# Mutating a nanobody against a bacterial DUF7660 protein

The target was a bacterial protein containing DUF7660, a domain of unknown function, and the sequence used may cover only that domain. Its binding site combined a largely helical surface, rich in tyrosines, with neighbouring loops.

Target sequence: MNDLDLYSSETSAVKSRHDFIEFLNNLLTDYQKTGKNWENQNLRDFLEALASYAADVDGYYQNLAKAGGEEIDADTASWRVFADMLRSATVYE

Starting nanobody: EVQLVESGGGLVQPGGSLRLSCAASGRTFSIVPMGWFRQAPGQEREFVALIYLSDGSTDYSDSAKGRFTISRDNAKNTVYLQMNSLKPEDTGVYFCAALSFARPSYLYWGQGTQVTVSS

Predicted complex (target, then binder):
């Protein structure tokens, strides 16, 4: 398993609970091996970042659409949206 | 932070070709797509092409389809725009853009490279 694949994988492939479980295992592995590179390395900072990013994620999807990319509704719950939030919380500034 | 540097612009005759390059540096691991926009004088920037760095999937504007090809070299953190069959209406400043999930409300932009298609 390549522990650096967290950021190189498409979260749009996270469509099922099984995909999300795999995503969570990759997230844990990334923390264990390269967590010192996370911006938000402790529980407090990570939870704060997760909450802040969740409030901003519509902006990310709007920018993606402006760039010609996929159109995603942040208010529609899905496994890919949850995965996006968790991955971004690791480095959300 | 992410920095983007474009190169490869220039003057070319109609029907000619150019290849643009955009090199990304800094915290590049969080970039999701990179792409190209262009801006003619007095106009808004318009989308040209997009590539997702994870799987290489692409999207193009209608004006670019069939003439332009976006590609990537992930080892060099560089994307390319091969522009063929250039027309005078392709003239403008071409900007590289990147979207990072580390700063979701911010599009990173390069300084731009001038493309002029004229006889």
């Amino acid at each position: 398993m390549n522990d650096l694949d967290l950021y190189s994988s498409e979260t749009s492939a996270v469509k099922s609970r099984h995909d999300f479980i795999e995503f969570l295992n990759n997230l844990l592995t990334d923390y264990q091996k390269t967590g010192k590179n996370w911006e938000n390395q402790n529980l407090r900072d990570f939870l704060e970042a997760l909450a802040s990013y969740a409030a901003d994620v519509d902006g990310y999807y709007q920018n993606l659409a402006k760039a010609g990319g996929e159109e995603i509704d942040a208010d529609t719950a899905s496994w890919r949206v949850f995965a996006d939030m968790l991955r971004s919380a690791t480095v959300y500034e | 932070e992410v920095q983007l540097v474009e190169s490869g612009g220039g003057l070319v005759q109609p029907g000619g070709s150019l290849r643009l390059s955009c090199a990304a540096s800094g915290r590049t691991f969080s970039i999701v797509p990179m792409g190209w926009f262009r801006q003619a004088p007095g106009q808004e920037r318009e989308f040209v092409a997009l590539i997702y760095l994870s799987d290489g999937s692409t999207d193009y504007s209608d004006s670019a389809k069939g003439r332009f090809t976006i590609s990537r070299d992930n080892a060099k953190n560089t994307v390319y725009l091969q522009m063929n069959s250039l027309k005078p209406e392709d003239t403008g400043v071409y900007f590289c853009a990147a979207l990072s999930f580390a700063r979701p409300s911010y599009l990173y932009w390069g300084q731009g490279t001038q493309v002029t298609v004229s006889s």

Residues are numbered sequentially along each chain, not by an antibody scheme. All structures were predicted, and every verdict on binding was computed from them rather than measured.

The nanobody's CDR3 loop initially lay against the target's Y53, Y60 and N63, while CDR1 reached the target's Y7 and CDR2 its E10. Each mutant was compared with the best design so far, called the working design. Mutations always refer to the nanobody.

## A102R

A102, in CDR3, grazed the target's V91, Y92 and E93. The model said that A102R weakened the interface, and it could not place the mutant with confidence. Arginine may have been too long for this spot, despite the nearby glutamate. The starting sequence remained the working design.

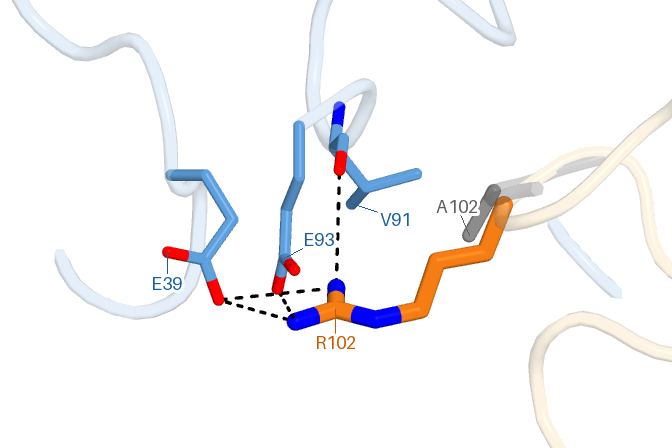
A102R near the target's E39, V91 and E93, with the old side chain gray, the new one orange and target residues blue. In every panel, a dashed line is a polar contact in that particular model; only those that persist from model to model count as bonds in the text.

## F101P, Y106R and L107I

In CDR3, F101 packed against the target's Y7, Y60, R87, S88 and V91, while Y106 and L107 brushed its N63. According to the structural model, the three mutations increased binding, and this mutant became the working design.

P101 lay against the target's Y53, Y60 and S88. I107 packed on the target's N63, which R106 only skimmed. The nanobody's S30 and D55 also gained contacts. Proline restricts the backbone and may have steadied the loop, but no single mutation could be credited.

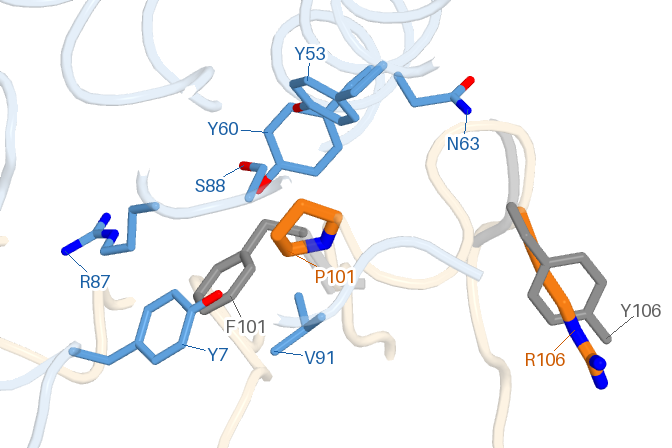
F101P and Y106R with the target's Y7, Y53, Y60, N63, R87, S88 and V91.

## D55S

D55, in CDR2, rested against the target's E10, bringing two negative charges together. Following D55S, predicted binding was essentially unaltered. Serine kept the contact without the charge, so the repulsion had probably cost little. The working design kept D55.

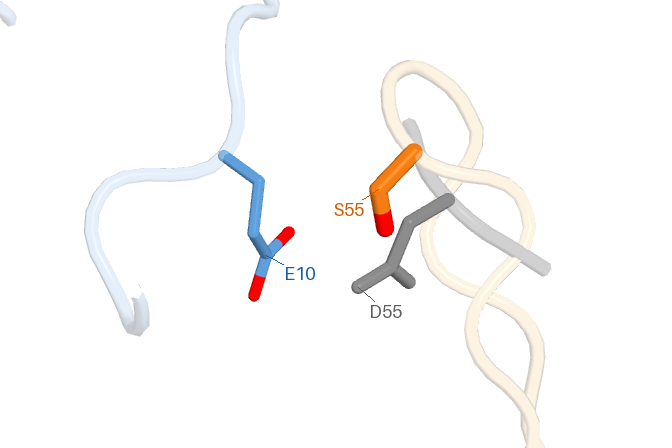
D55S beside the target's E10.

## P33L

P33, in CDR1, made glancing contact with the target's Y60 and L64. The model indicated that P33L weakened the interface, so it was set aside. Leucine packed on the target's A67, and the nanobody's L50 gained contact with the target's G68. These additions did not explain the decline.

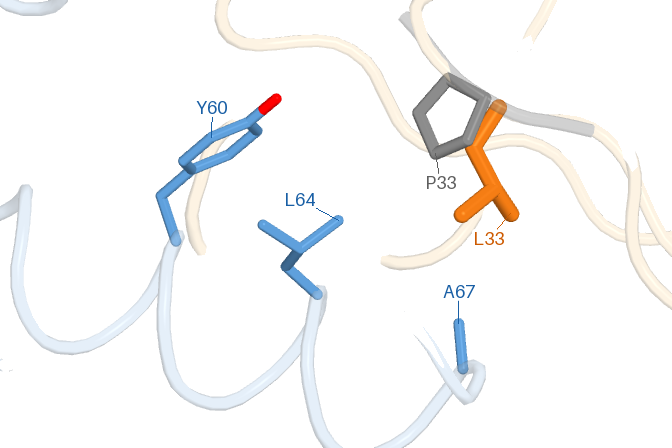
P33L with the target's Y60, L64 and A67.

## D55G, A102W and I107F

D55 sat beside the target's E10, and I107 against its N63. A102 now packed on the target's V91 and E93, with a backbone hydrogen bond to the latter. According to the model, these mutations sharply decreased binding, and they were dropped. No reliable pose emerged. Two new aromatic rings may have crowded CDR3, although the glycine could also have contributed.

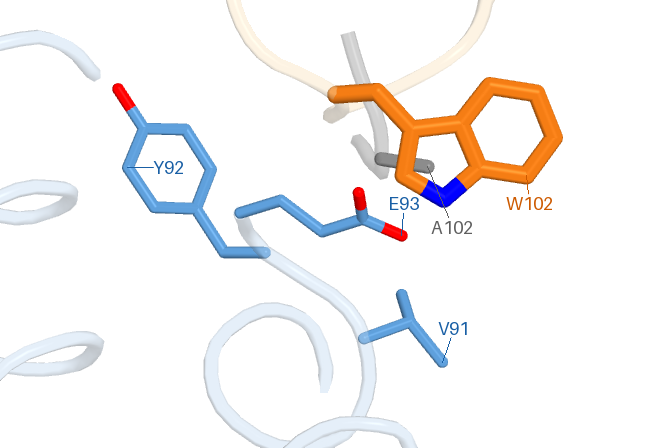
A102W with the target's V91, Y92 and E93.

## D55G

This mutant changed only D55, the neighbour of the target's E10. Following D55G, predicted binding was reduced, and aspartate stayed. Glycine made no lasting contact, and the nanobody's F29, S30 and A102 lost the target's V91, although P101 gained it.

Since serine had been tolerated, position 55 seemed to need a side chain more than a charge, perhaps to restrain the loop. The milder loss also suggested that A102W, I107F or both had harmed the previous mutant.

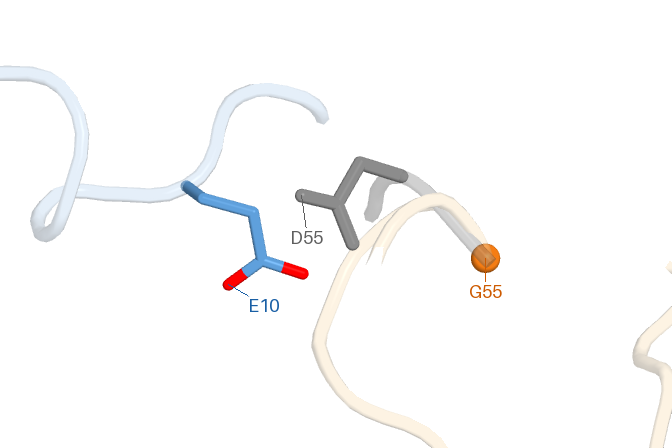
D55G beside the target's E10.

## P33L and S100D

P33 lightly touched the target's Y60 and L64, and S100, in CDR3, its Y60. The model said that this pair strengthened the interface, and both entered the working design.

L33 only brushed the target's L64 and A67, and D100 had no steady partner. Elsewhere, P101 gained a backbone hydrogen bond to the target's Y53, P104 reached its G59 and L50 its G68, while the nanobody's S30, F47 and Y52 each lost a contact. Because P33L alone had fared worse on the same background, S100D made the difference, possibly by reshaping CDR3. Whether it needed the leucine was untested.

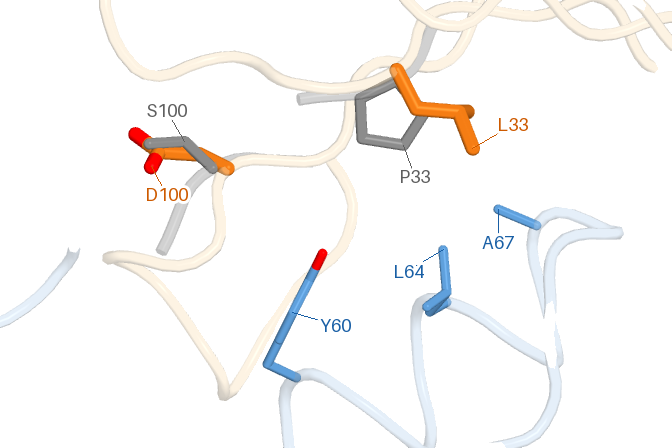
P33L and S100D with the target's Y60, L64 and A67.

## P101R and R106Y

P101 packed on the target's Y60 and bonded through its backbone to the target's Y53. R106 made a backbone hydrogen bond with the target's N63. According to the model, the two mutations greatly decreased binding, and neither was kept.

R101 formed a salt bridge with the target's D84, hydrogen-bonded to its T11 and S88, and packed on its R87. However, Y106 only grazed the target's N63, and the nanobody's P104 lost the target's D56 and G59. The new polar contacts apparently could not make up for a poorer fit along the helix.

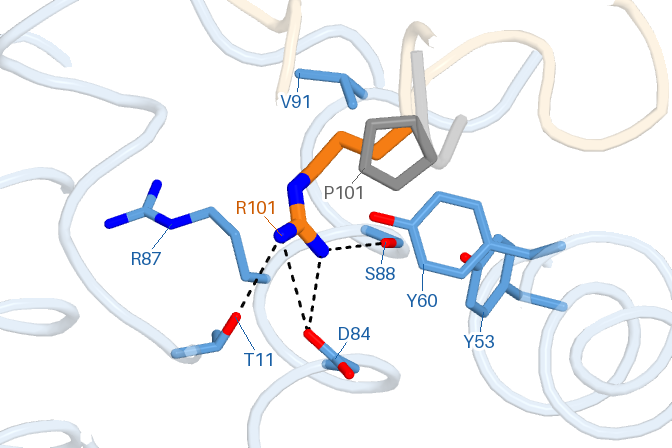
P101R with the target's T11, Y53, Y60, D84, R87, S88 and V91.

## V32D, A102S and P104N

V32, in CDR1, packed on the target's Y7, and A102 skimmed its S88, V91 and Y92. P104 nestled among the target's Y53, D56, G59, Y60 and Y92, with backbone hydrogen bonds to its Y60 and N63. Following these mutations, predicted binding was greatly reduced, and they were discarded.

The model found no dependable pose. All three replaced nonpolar side chains with polar ones, and losing the snug P104 was a plausible, though unisolated, cause.

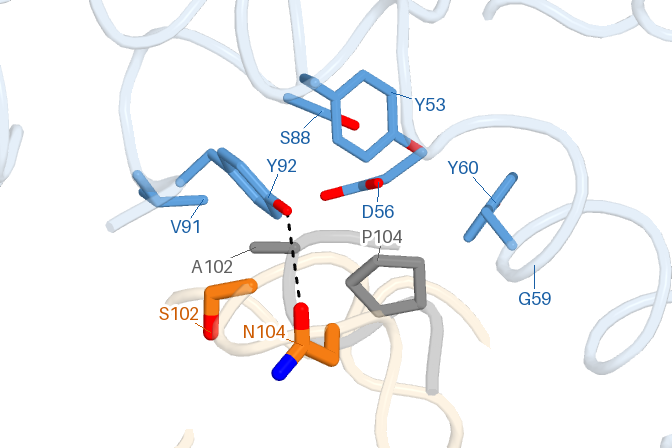
P104N and A102S with the target's Y53, D56, G59, Y60, S88, V91 and Y92.

## R27W, D59E and P101I

R27, in CDR1, formed a salt bridge with the target's E39. D59, in CDR2, grazed the target's G68, and P101 engaged its Y53 and Y60. The model said that the trio greatly weakened the interface, so the working design stood.

W27 lost the salt bridge, while E59 remained marginal. I101 packed on the target's Y60, R87 and S88 but lacked the bond to its Y53. The nanobody's R106 also lost its bond to the target's N63. Either the missing charge pair or a displaced CDR3 could have been responsible.

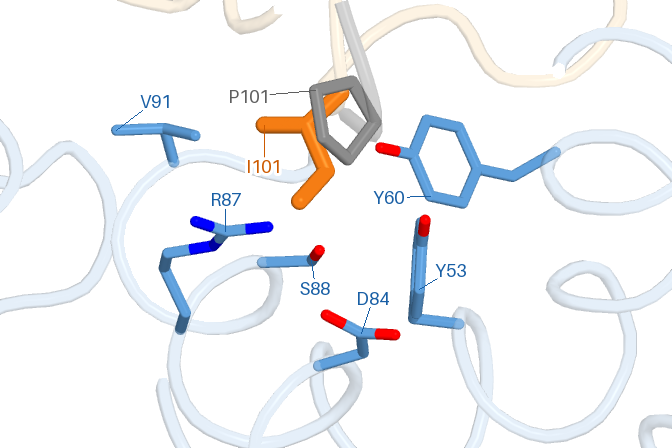
P101I with the target's Y53, Y60, D84, R87, S88 and V91.

## V32P

V32 lay against the ring of the target's Y7. According to the model, V32P decreased binding severely, and valine was retained. The mutant had no convincing pose. Proline lacks a backbone NH and may have distorted CDR1, spoiling the nonpolar contact that the earlier aspartate would also have suited poorly.

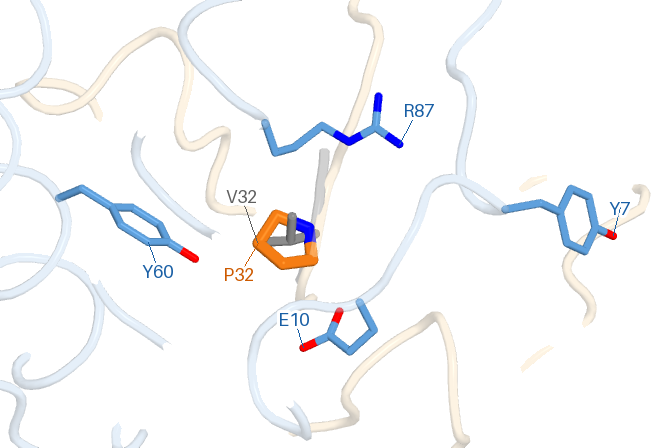
V32P with the target's Y7, E10, Y60 and R87.

## L50Y

L50, in CDR2, packed on the target's G68. Following L50Y, predicted binding was reduced, so leucine stayed. Tyrosine covered the target's G68 and G69, and the nanobody's S54 gained the target's S9. The contacts did not account for the loss, though a rigid ring may have fitted this turn less comfortably.

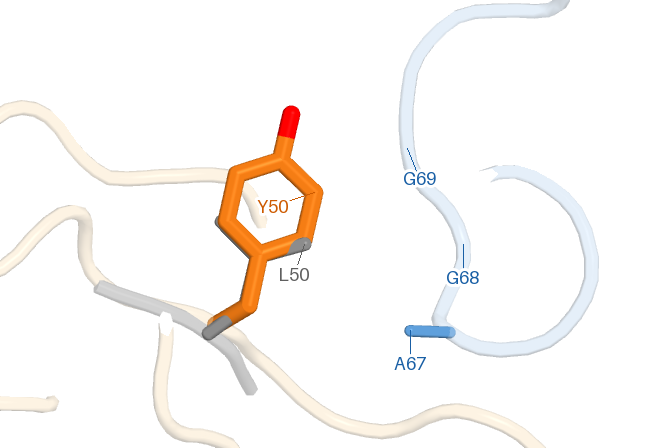
L50Y with the target's A67, G68 and G69.

## M34R

M34, in CDR1, had no steady contact with the target. The model said that M34R strengthened the interface, and it joined the working design.

Arginine made no steady contact either. Instead, the nanobody's Y52 gained packing on the target's E10, while S54 gained the target's S9 and a hydrogen bond to the E10 backbone. The effect was probably indirect, through the positioning of CDR2. Position 34 usually faces a nanobody's core, so a charge there would warrant an experimental check of folding.

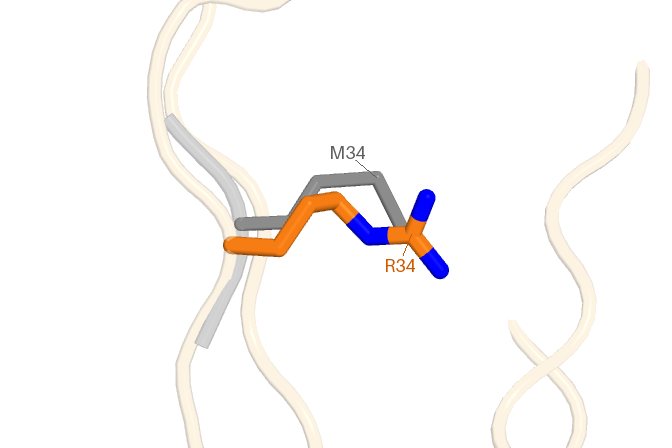
M34R, with no target residue close enough to be drawn.

## Y52W, A102G and R106K

Y52, in CDR2, packed on the target's E10. A102 brushed the target's S88, V91 and Y92, and R106 made its backbone bond with the target's N63. According to the model, these mutations markedly decreased binding, and none was carried forward.

W52 added the target's L64, K106 preserved the bond, and G102 remained peripheral. The nanobody's R103 gained a hydrogen bond to the target's V91 backbone, but S54 lost its bond to the target's E10 backbone. Tryptophan may have nudged CDR2, or glycine loosened CDR3.

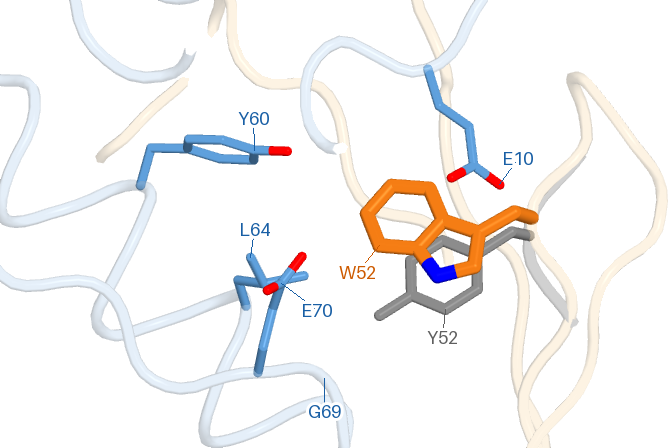
Y52W with the target's E10, Y60, L64, G69 and E70.

## S54R and P101K

S54 packed on the target's S9 and E10, hydrogen-bonding to both the side chain and backbone of E10. P101 held the target's Y53 and Y60. Following the two mutations, predicted binding fell steeply, and both were rejected. No trustworthy pose was found. Long, charged side chains may have disrupted two close fits, even with a glutamate available to pair with arginine.

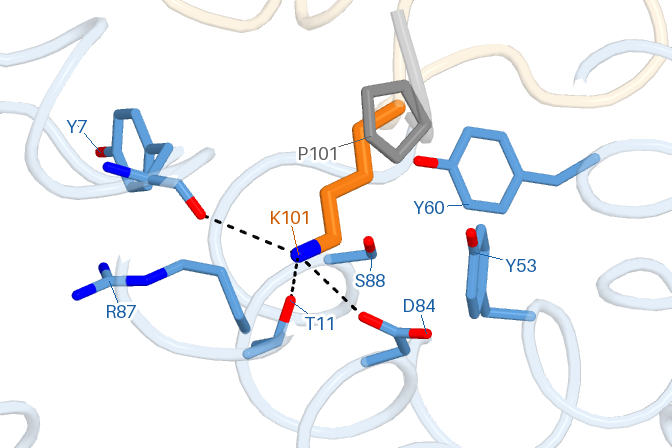
P101K with the target's Y7, T11, Y53, Y60, D84, R87 and S88.

## L33Y

L33 lightly touched the target's L64 and A67. The model said that L33Y greatly weakened the interface, and leucine remained. Tyrosine packed on the target's A67 and hydrogen-bonded to its backbone. Those contacts did not explain the loss, but leucine alone had also added packing there and fared worse than proline, hinting that this position had little room.

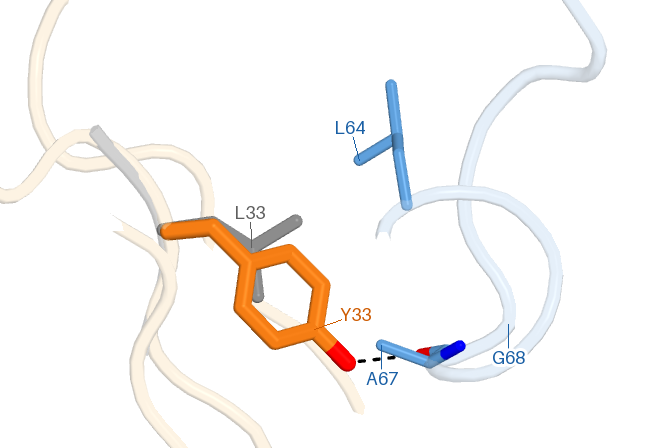
L33Y with the target's L64, A67 and G68.

## L33K, S54G and P101L

L33 bordered the target's L64 and A67, S54 bonded to its E10, and P101 met its Y53 and Y60. According to the model, this combination strongly decreased binding, so it was not adopted. The mutant could not be placed reliably. It put a charge beside nonpolar residues, removed a bonding hydroxyl and freed the CDR3 backbone, any of which might have mattered.

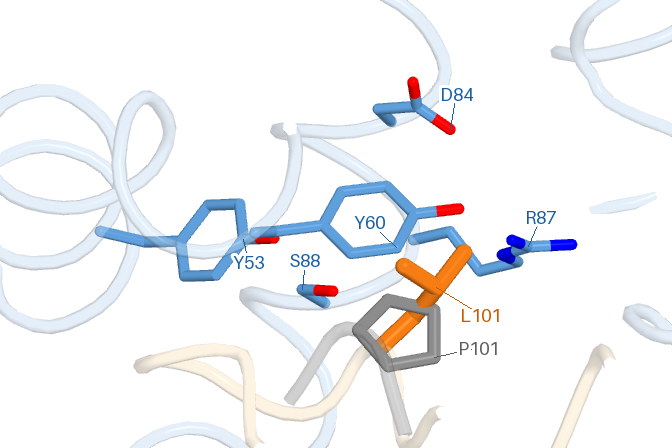
P101L, laid onto the working design's pose, with the target's Y53, Y60, D84, R87 and S88.

## D59Y and S105N

D59 just reached the target's G68, and S105, in CDR3, its N63. Following these mutations, predicted binding was much reduced, and the working design was unchanged. Y59 had no lasting contact and N105 still only grazed the target's N63, leaving so large a loss unexplained.

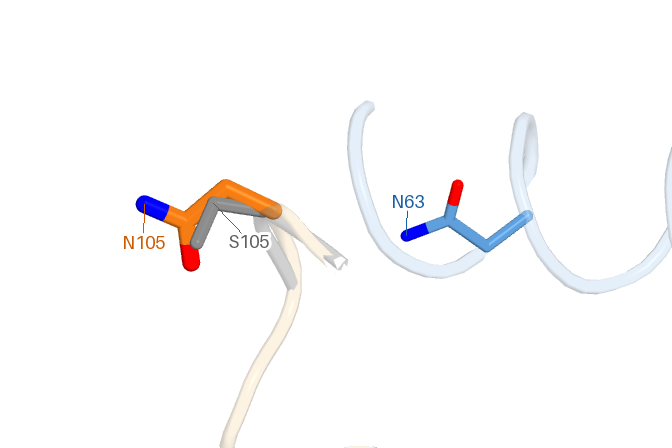
S105N beside the target's N63.

## The resulting design

The best design carried P33L, M34R, S100D, F101P, Y106R and L107I. Its predicted binding was far better than that of the start, and its interface was modelled confidently.

Final nanobody: EVQLVESGGGLVQPGGSLRLSCAASGRTFSIVLRGWFRQAPGQEREFVALIYLSDGSTDYSDSAKGRFTISRDNAKNTVYLQMNSLKPEDTGVYFCAALDPARPSRIYWGQGTQVTVSS

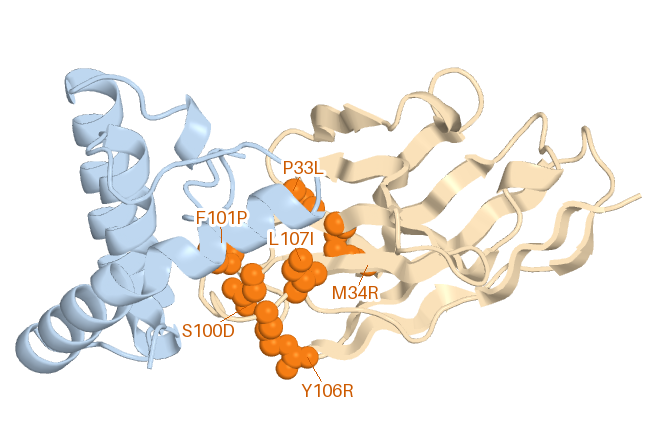
The final complex, with the target pale blue, the nanobody pale orange and side chains that differ from the start as orange spheres.

## What this target wants from a binder

The predictions favored a compact CDR3 against the target's helix from Y53 to L64. The nanobody's P101 and P104 supplied small rings and backbone hydrogen bonds, L99 and I107 added aliphatic packing, and R106 made a backbone bond with the target's N63. Every mutant that replaced either proline fared far worse, although each carried other mutations too.

Around this centre, the models favored nonpolar F29 and V32, alongside S30, on the target's Y7, and Y52 with a small hydrogen-bonding S54 at its E10. The nanobody's F37, F47 and L50 gave nonpolar cover to the target's A67 and G68. D100 and R34 appeared to help without steady contact.

The predictions argued against tyrosine at nanobody positions 33 and 50, proline at 32, glycine at 55 and arginine in place of the small A102. Extra contacts often accompanied weaker predicted binding, so preserving the fit of the loops seemed to matter more than adding bulk or charge pairs.